User: The site on this phage protein from Bartonella mixes acidic and basic side chains with nonpolar ones. How does a nanobody cover the greasy parts without stranding charges away from water?

Target: MNTLFKLLSWLILLSLAGCEGFFAPPPGEVYGWLKPGADFTEVGKALLECGMPTPYDEDSENREVSINAKATIYACMIQAGFRYKDKAVSRVGGPCYTFKEENLPICQPGAVIPQRSVKKRLNSPFCKKSPVQPECKP

Starting nanobody, numbered sequentially along the chain: EVKLVESGGGLVQPGGSLRLSCAASGFTSSIGIMGWYRQTPGKQRDLVADISRSGSTVYGDSVKGRFTISRDNTKNTVYLQMNSLKPEDTAVYYCAAKPRGRFLFSYWGQGTQVTVSS

Computed backbone of the complex, before any changes:
Amino acid sequence: MNTLFKLLSWLILLSLAGCEGFFAPPPGEVYGWLKPGADFTEVGKALLECGMPTPYDEDSENREVSINAKATIYACMIQAGFRYKDKAVSRVGGPCYTFKEENLPICQPGAVIPQRSVKKRLNSPFCKKSPVQPECKP
Amino acid sequence: EVKLVESGGGLVQPGGSLRLSCAASGFTSSIGIMGWYRQTPGKQRDLVADISRSGSTVYGDSVKGRFTISRDNTKNTVYLQMNSLKPEDTAVYYCAAKPRGRFLFSYWGQGTQVTVSS
């Protein structure tokens, strides 16, 4: 009896999960980062200012970003005082640890980690497509 | 625990075909992007192909027209059909999967060797 009820509950949850994209805000990298006092809009601004093309979608602009560019965005976010939620990634040094044998340019000694750039955010693909979004205001 | 299990690699002659498979388990929510990367020694891992949950694909320039990616969302499995293989396709092929909405973090398989040699 309890096993059948648990099975039915699990099947109901799976059905609701099929609708989650219709009723929920789009998922995005904004849910992966924390900084005290920062809401999702502030995280989105930082990601865009660090070079991420769009902070929410997995559209083709994000999918074509190189692994070195992803490592650069990560390093820029850390430098700006954000923490990545997955401590297994952040504790071991993030992408430069994961890809240490690939000799990424951003991971080399003396590499310059870019600062956040409002110009980069406002010129991002996301802000060009949707300039009225909160992340796209100065 | 999330696991990605690759299969289908091996030795093949130039012009031959291989089909790679990668089964994902342990995800608690939907998987967004699944795909394949490849790496030769001393080089960065490069995108071969990826596919979204809705079937949207991106291919690396060197494999367009020869490789086809597909996925079965009910099995959380991604496939790479590799035709007209060339010696320059020799690499370790890694499966990658991202939870929906994630950009910077991927789960990775252990890699499977593909060798194209006459």
């Amino acid at each position: 009896m309890n096993t059948l009820f648990k099975l039915l509950s699990w099947l109901i949850l799976l059905s609701l999960a099929g609708c989650e994209g219709f009723f929920a805000p789009p998922p995005g990298e904004v849910y992966g980062w924390l900084k005290p006092g920062a809401d999702f809009t502030e995280v989105g601004k930082a990601l865009l200012e660090c070079g991420m093309p769009t902070p929410y979608d997995e559209d083709s602009e994000n999918r074509e970003v190189s692994i070195n560019a992803k490592a650069t965005i990560y390093a820029c976010m850390i430098q700006a005082g954000f923490r990545y939620k997955d401590k297994a990634v952040s504790r071991v040094g993030g992408p430069c640890y994961t890809f240490k044998e690939e000799n990424l340019p951003i991971c080399q000694p003396g590499a310059v980690i870019p600062q956040r750039s409002v110009k980069k955010r406002l010129n991002s693909p996301f802000c060009k497509k949707s300039p009225v979004q909160p992340e796209c205001k100065p | 625990e999330v696991k990605l299990v690759e299969s289908g690699g091996g030795l093949v002659q130039p012009g031959g075909s291989l089909r790679l498979s990668c089964a994902a388990s342990g995800f608690t929510s939907s998987i967004g992007i699944m795909g394949w990367y490849r790496q030769t020694p001393g080089k960065q891992r490069d995108l071969v192909a990826d596919i979204s949950r809705s079937g949207s694909t991106v291919y690396g320039d060197s494999v367009k027209g020869r490789f086809t990616i597909s996925r079965d969302n009910t099995k959380n499995t991604v496939y790479l059909q590799m035709n007209s293989l060339k010696p320059e396709d020799t690499a370790v092929y890694y499966c990658a999967a991202k939870p929906r909405g994630r950009f910077l973090f991927s789960y990775w398989g252990q890699g499977t060797q593909v060798t194209v040699s006459s």

Reply: It has to match both shape and charge, which we can examine by comparing each round of changes with the incumbent, the best design so far. All structures and effects on binding here are computed predictions, not measurements.

User: Is S54R/L104F harmful or helpful?

Reply: Helpful, by prediction, so it becomes the incumbent. In the binder's CDR3, L104 lies against target E29, W33, K70 and I73. F104 gives up I73 and a backbone hydrogen bond to E29 but reaches target Y74, Y84 and P95. Binder position 54, in CDR2, makes no lasting contact either way. A larger ring plausibly suits this aromatic pocket, though neither change is tested alone.

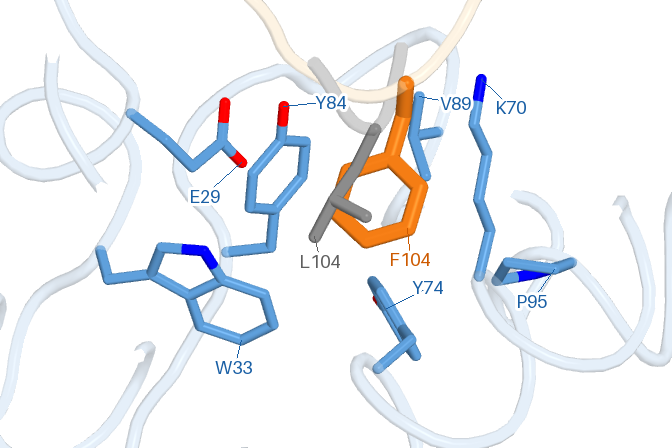
L104F, with the old side chain gray, the new one orange, and target residues including W33, Y74 and Y84 blue. Here and below, any dashes link polar atoms that lie close in one sampled model; the text follows the consensus of the predictions, so the two can differ.

User: Is G32H/T57D a stronger or weaker binder than the incumbent?

Reply: Weaker, as modelled. In CDR1, H32 rests against target E58, which glycine only grazes, while CDR2 position 57 still just brushes target R63. Binder I33 loses its own contact with that glutamate, and binder G101 loses its backbone hydrogen bond to target E29. The added packing may not repay those losses.

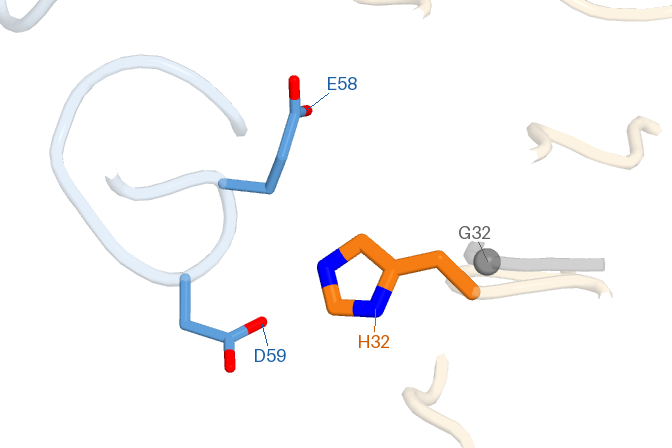
G32H beside target E58 and D59.

User: I only have budget for variants that improve binding. Does S30R/P99L qualify?

Reply: It qualifies; predicted binding goes up, and both changes carry forward. CDR1 position 30 has no stable target partner before or after, and CDR3 position 99 only skims target D86. Binder R102 gains contact with target Y31, while binder I33 and V58 lose some packing. These contacts don't explain the gain.

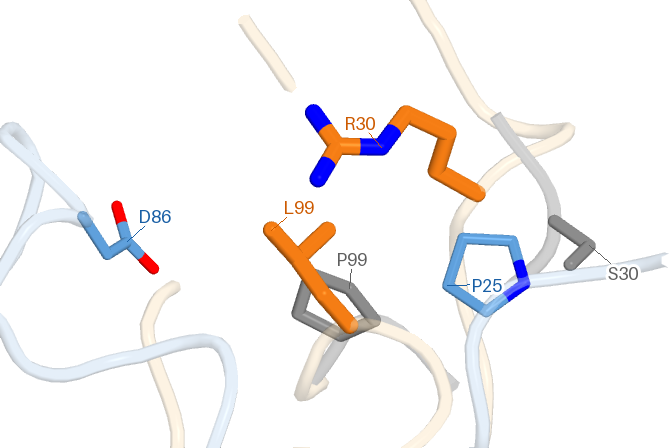
P99L and S30R with target P25 and D86.

User: I'm tempted to drop D50E/F103Y from the panel. Would I miss a better binder?

Reply: No, drop it; predicted binding falls sharply. In the incumbent, D50 in CDR2 forms a salt bridge with target R63, and F103 in CDR3 nestles among target E29, M52, N62, V65, K70 and I73. The variant cannot be placed reliably, so any crowding from the longer acid or added hydroxyl is conjecture.

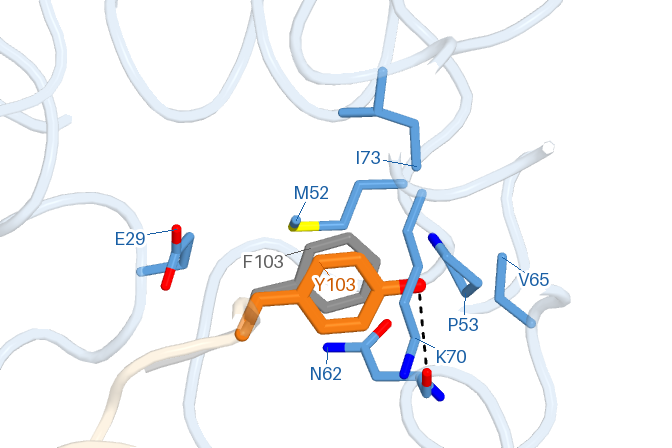
F103Y with target M52, N62, V65 and K70.

User: Does I51V/S56A help or harm?

Reply: It is expected to harm binding. In CDR2, S56 hydrogen-bonds to target R63 through both backbone and side chain, and alanine keeps only the backbone bond. Binder position 51 hardly meets that arginine either way. The missing hydroxyl is a likely cause, although the smaller valine could contribute.

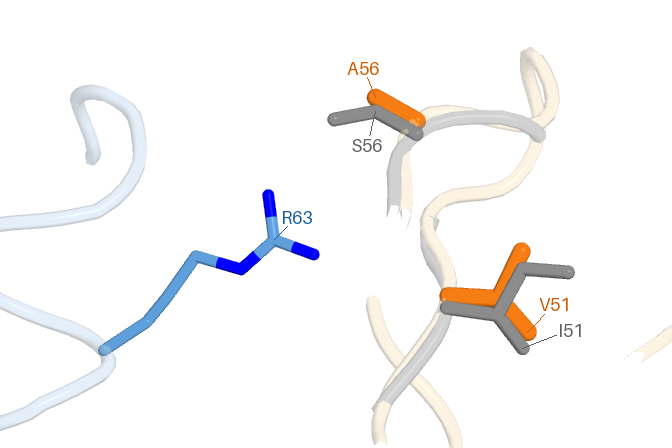
S56A and I51V near target R63.

User: Does V58A/Y107A bind more strongly or more weakly than the incumbent?

Reply: More weakly, the prediction says. V58 in CDR2 leans on target R63, and Y107 in CDR3 on target A88. The alanines largely surrender both contacts, and binder S106 loses its hydrogen bond to target D86. Trimming these side chains probably leaves less surface buried.

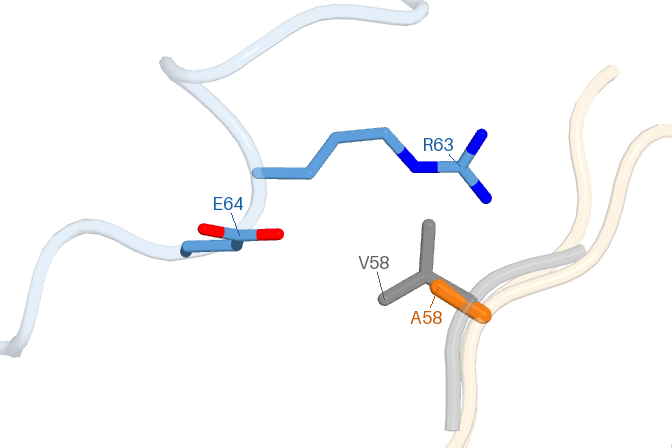
V58A with target R63 and E64.

User: Does F103L/Y107R earn a place in my budget?

Reply: It doesn't; computed binding drops steeply. Binder L103 loses the ring's packing against target E29 and V65, along with a backbone hydrogen bond to target K70. Binder R107 trades contact with target A88 for a salt bridge to target D86. A new charge pair seemingly cannot make up for a poorly filled pocket, though the two effects aren't separated.

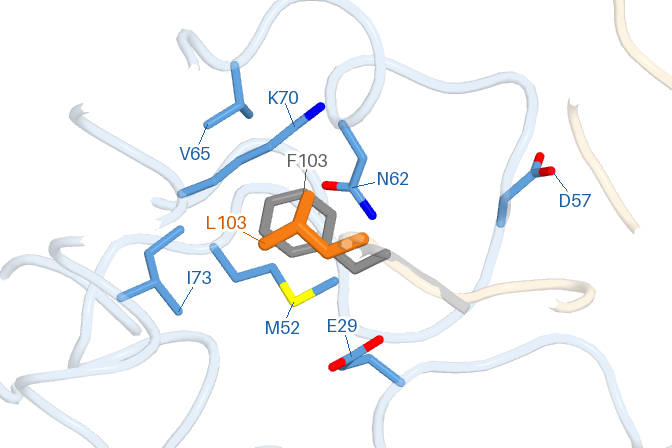
F103L among target E29, M52, V65 and K70.

User: If I skip S52N/L99F, do I lose a better binder?

Reply: No, it is predicted to bind about the same. In CDR2, S52 only grazes target R63, whereas N52 hydrogen-bonds to target D59. Binder position 99 stays peripheral, now near target E58, and binder R102 loses its bond to the backbone of target G28. New hydrogen bonds often just replace bonds to water, which may apply here.

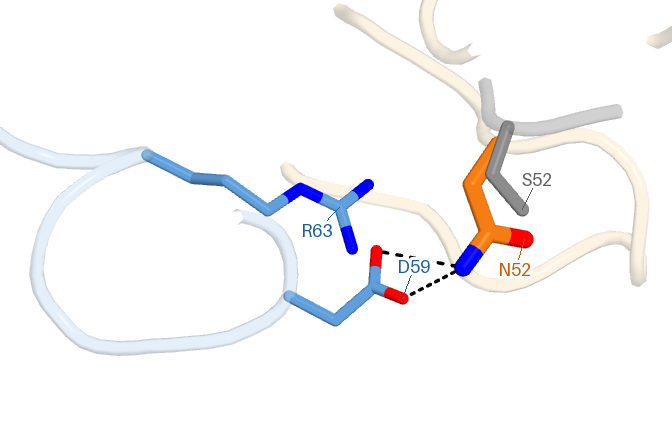
S52N with target D59 and R63.

User: Is S56T/F105L helpful or harmful?

Reply: Harmful, going by the model. Binder T56 keeps both kinds of hydrogen bond to target R63. In CDR3, L105 loses the phenylalanine's light touch on target K70 and V89, and nearby binder F103 loses its backbone bond to K70. The loop may sit less well, but the threonine's methyl can't be excluded as a cause.

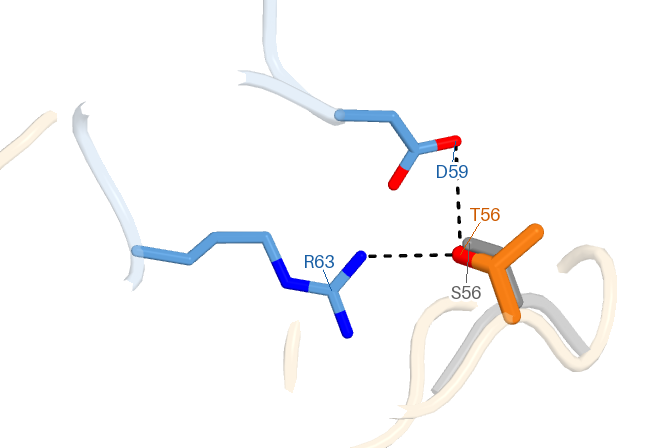
S56T beside target D59 and R63.

User: Is G101V/Y107N stronger or weaker than the incumbent?

Reply: Far weaker by prediction, with no dependable bound structure. In the incumbent, G101 bonds backbone to backbone with target E29, and binder Y107 touches target A88. A branched valine may forbid a loop shape that glycine allows, but that is a guess, and the asparagine could also matter.

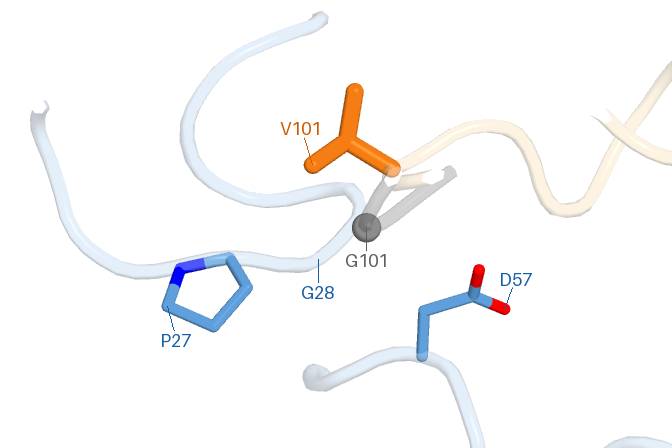
G101V with target P27, G28 and D57.

User: I can only pay for improvements. Is R102H/F103T one?

Reply: It isn't; modelled binding is much lower. Binder position 102 leaves target G28 and Y31 for a hydrogen bond to target D86. Binder T103 hydrogen-bonds to target E29 and Y84 but no longer lies against N62, V65, K70 or I73. A small polar side chain looks like a poor substitute for the buried ring.

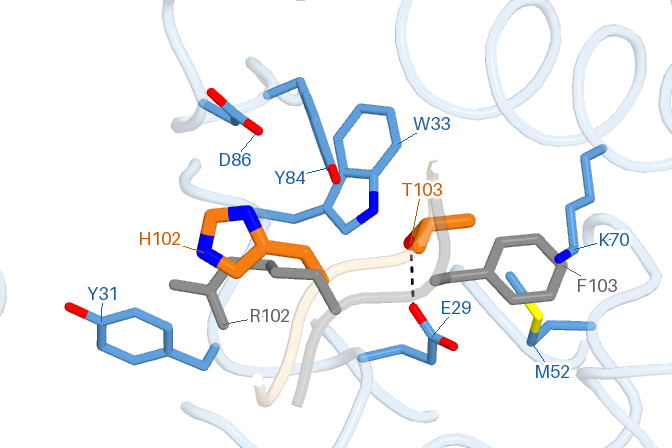
F103T and R102H with target E29, M52, Y84 and D86.

User: Would cutting K98H/Y107F from the panel cost me a better binder?

Reply: No, its computed binding is about level with the incumbent's. CDR3 position 98 swaps a faint contact with target D57 for one with target K70, and binder F107 lets go of target A88. Binder F104 gains target L47 and I73 while losing P95. The tyrosine's contact appears dispensable, at least in this pairing.

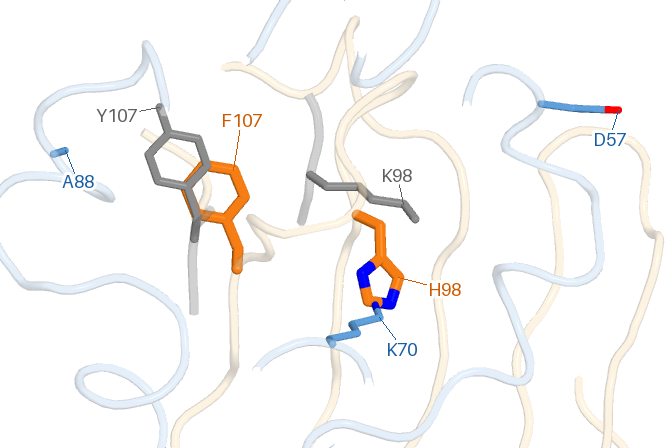
K98H and Y107F with target D57, K70 and A88.

User: Does I33T/D50S harm or help?

Reply: It does a lot of predicted harm. In CDR1, I33 rests on target R63, whereas T33 hydrogen-bonds to target E58. Binder S50 cannot form the aspartate's salt bridge and scarcely reaches that arginine. Target R63 thus loses a nonpolar neighbour and a countercharge together, which probably explains the size of the drop.

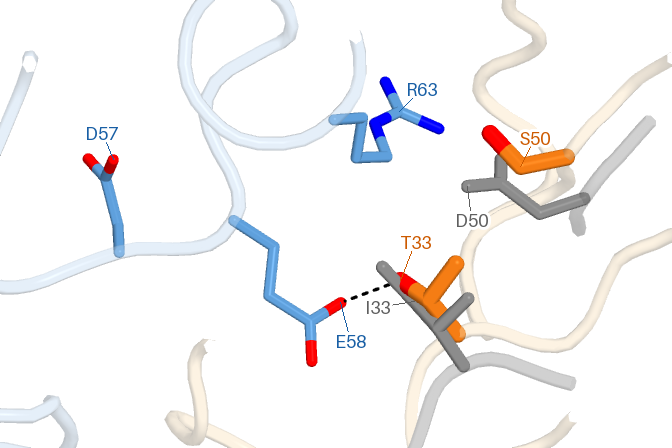
I33T and D50S with target D57, E58 and R63.

User: Is G101Y/F103Y a stronger or weaker binder than the incumbent?

Reply: Neither; it is modelled about on par, so the incumbent stays. Binder Y101 exchanges the backbone bond to target E29 for packing against target P27 and G28. Binder Y103 keeps much of the ring's packing and hydrogen-bonds to the backbone of target N62. So glycine isn't essential at 101, and tyrosine can fit at 103, which points suspicion at D50E in the earlier D50E/F103Y round.

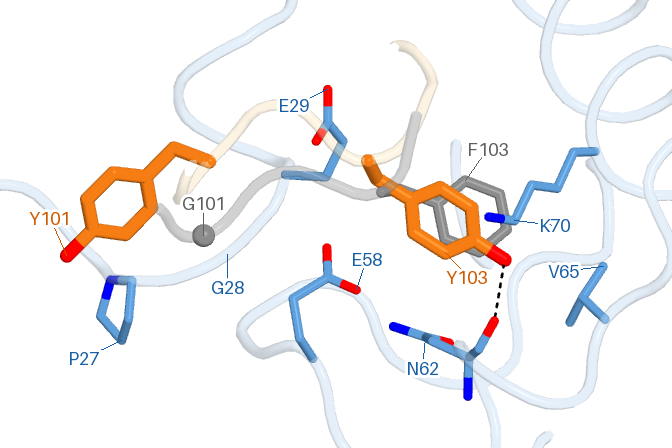
F103Y and G101Y with target P27, G28, E29 and N62.

User: Does F103W/F104R qualify for my budget?

Reply: It doesn't; expected binding plunges, and no trustworthy pose emerges. The incumbent's F103 sits by target M52 and V65, and its F104 among target W33, Y74 and Y84. Tryptophan may be too bulky for the first pocket, and arginine's charge costly to bury in the second.

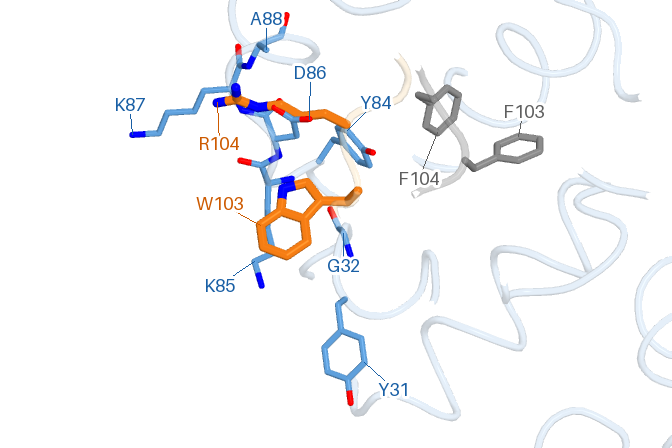
F103W/F104R laid onto the earlier design's pose, with target Y31, Y84 and D86.

User: Suppose I leave out F103L/F105S. Am I missing a better binder?

Reply: No, predicted binding declines greatly. Binder L103 retains packing only with target M52 and K70. Binder S105 replaces glancing contacts with hydrogen bonds to target Y84 and D86, but the nanobody shifts, and its framework residues Y37, Q39 and Q44 lose contacts with target I67, E102 and N68. Both rounds containing F103L fare badly, suggesting that the ring helps seat the binder.

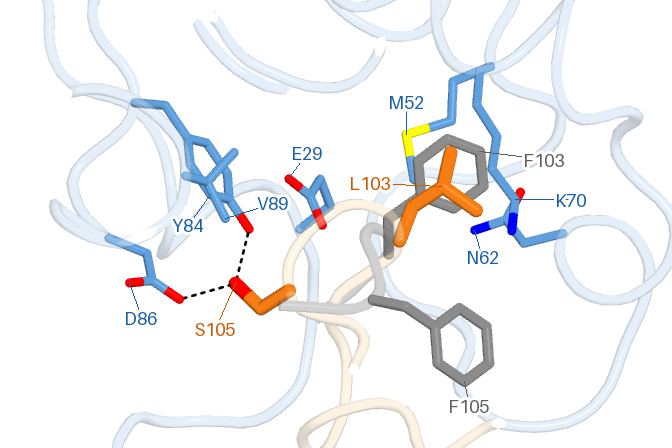
F103L and F105S with target M52, K70, Y84 and D86.

User: Is S29F/K98R harmful or helpful?

Reply: Helpful, as computed, and it becomes the incumbent. Binder K98 hardly reaches target D57, but R98 forms a salt bridge with it, despite lying near the like charge of target K70. Binder F104 adds contacts with target L47 and I73, and binder F105 settles against target V89. Arginine's broad charged tip may suit this gap. CDR1 position 29 has no persistent contact before or after, though it could contribute indirectly.

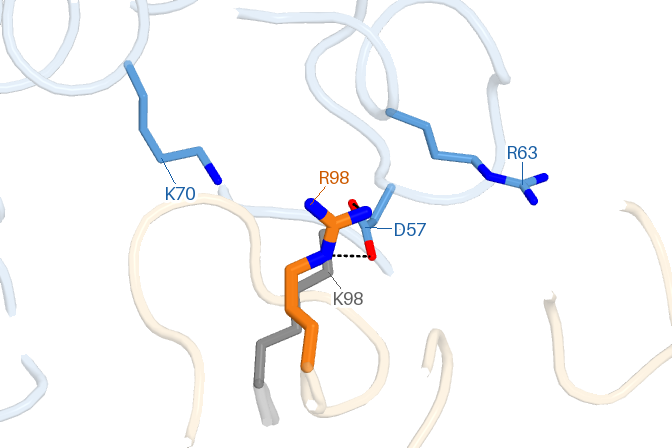
K98R with target D57, R63 and K70.

User: Is D50E/R98L stronger or weaker than that incumbent?

Reply: Much weaker in the prediction, and its placement is uncertain. Leucine removes the charge that pairs with target D57, while glutamate lengthens the acid that pairs with target R63. Both D50E variants lack a reliable pose, hinting that reach matters as well as charge, although the change never appears alone.

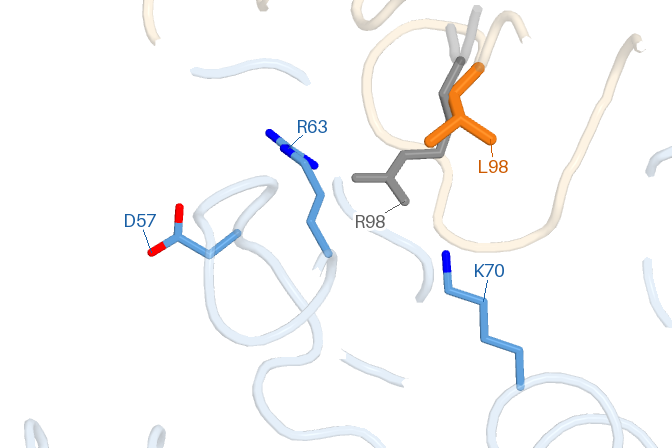
R98L with target D57, R63 and K70.

User: Which design comes out best overall?

Reply: The one carrying S29F/S30R/S54R/K98R/P99L/L104F. It is predicted to bind far better than the start, with a confidently modelled interface.

Final nanobody: EVKLVESGGGLVQPGGSLRLSCAASGFTFRIGIMGWYRQTPGKQRDLVADISRRGSTVYGDSVKGRFTISRDNTKNTVYLQMNSLKPEDTAVYYCAARLRGRFFFSYWGQGTQVTVSS

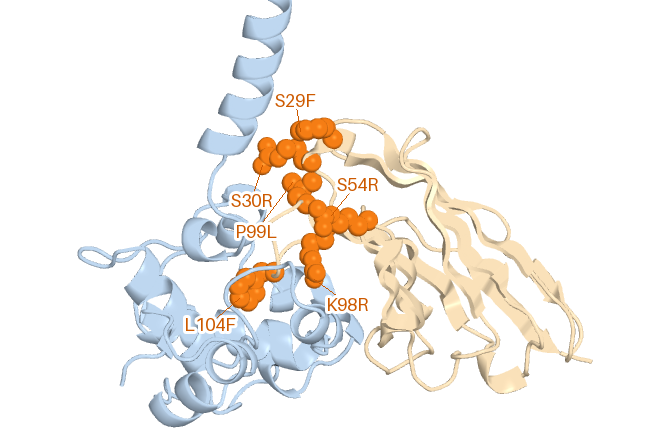
The whole final complex, with the target pale blue, the binder pale orange, and side chains that differ from the start as orange spheres.

User: What does this target want from a binder?

Reply: The predictions favor an aromatic pair in CDR3: F103 against target M52, V65 and K70, and F104 among target W33, Y74 and Y84. Around it they favor well-placed charges, with binder R98 facing target D57 and binder D50 facing target R63. That target arginine is also held by the binder's nonpolar I33 and V58 and the hydroxyl of S56. The framework extends the interface, with Y37 on target I67, R45 paired with target E102, and W108 on target F99.

They disfavor leucine or threonine at binder position 103, although tyrosine can be tolerated. They also weigh against F103W/F104R, lengthening or neutralizing D50, and trimming S56 or V58 to alanine. Extra polar contacts don't appear to compensate for lost aromatic packing. Since every round pairs two changes, each single-position preference remains an inference.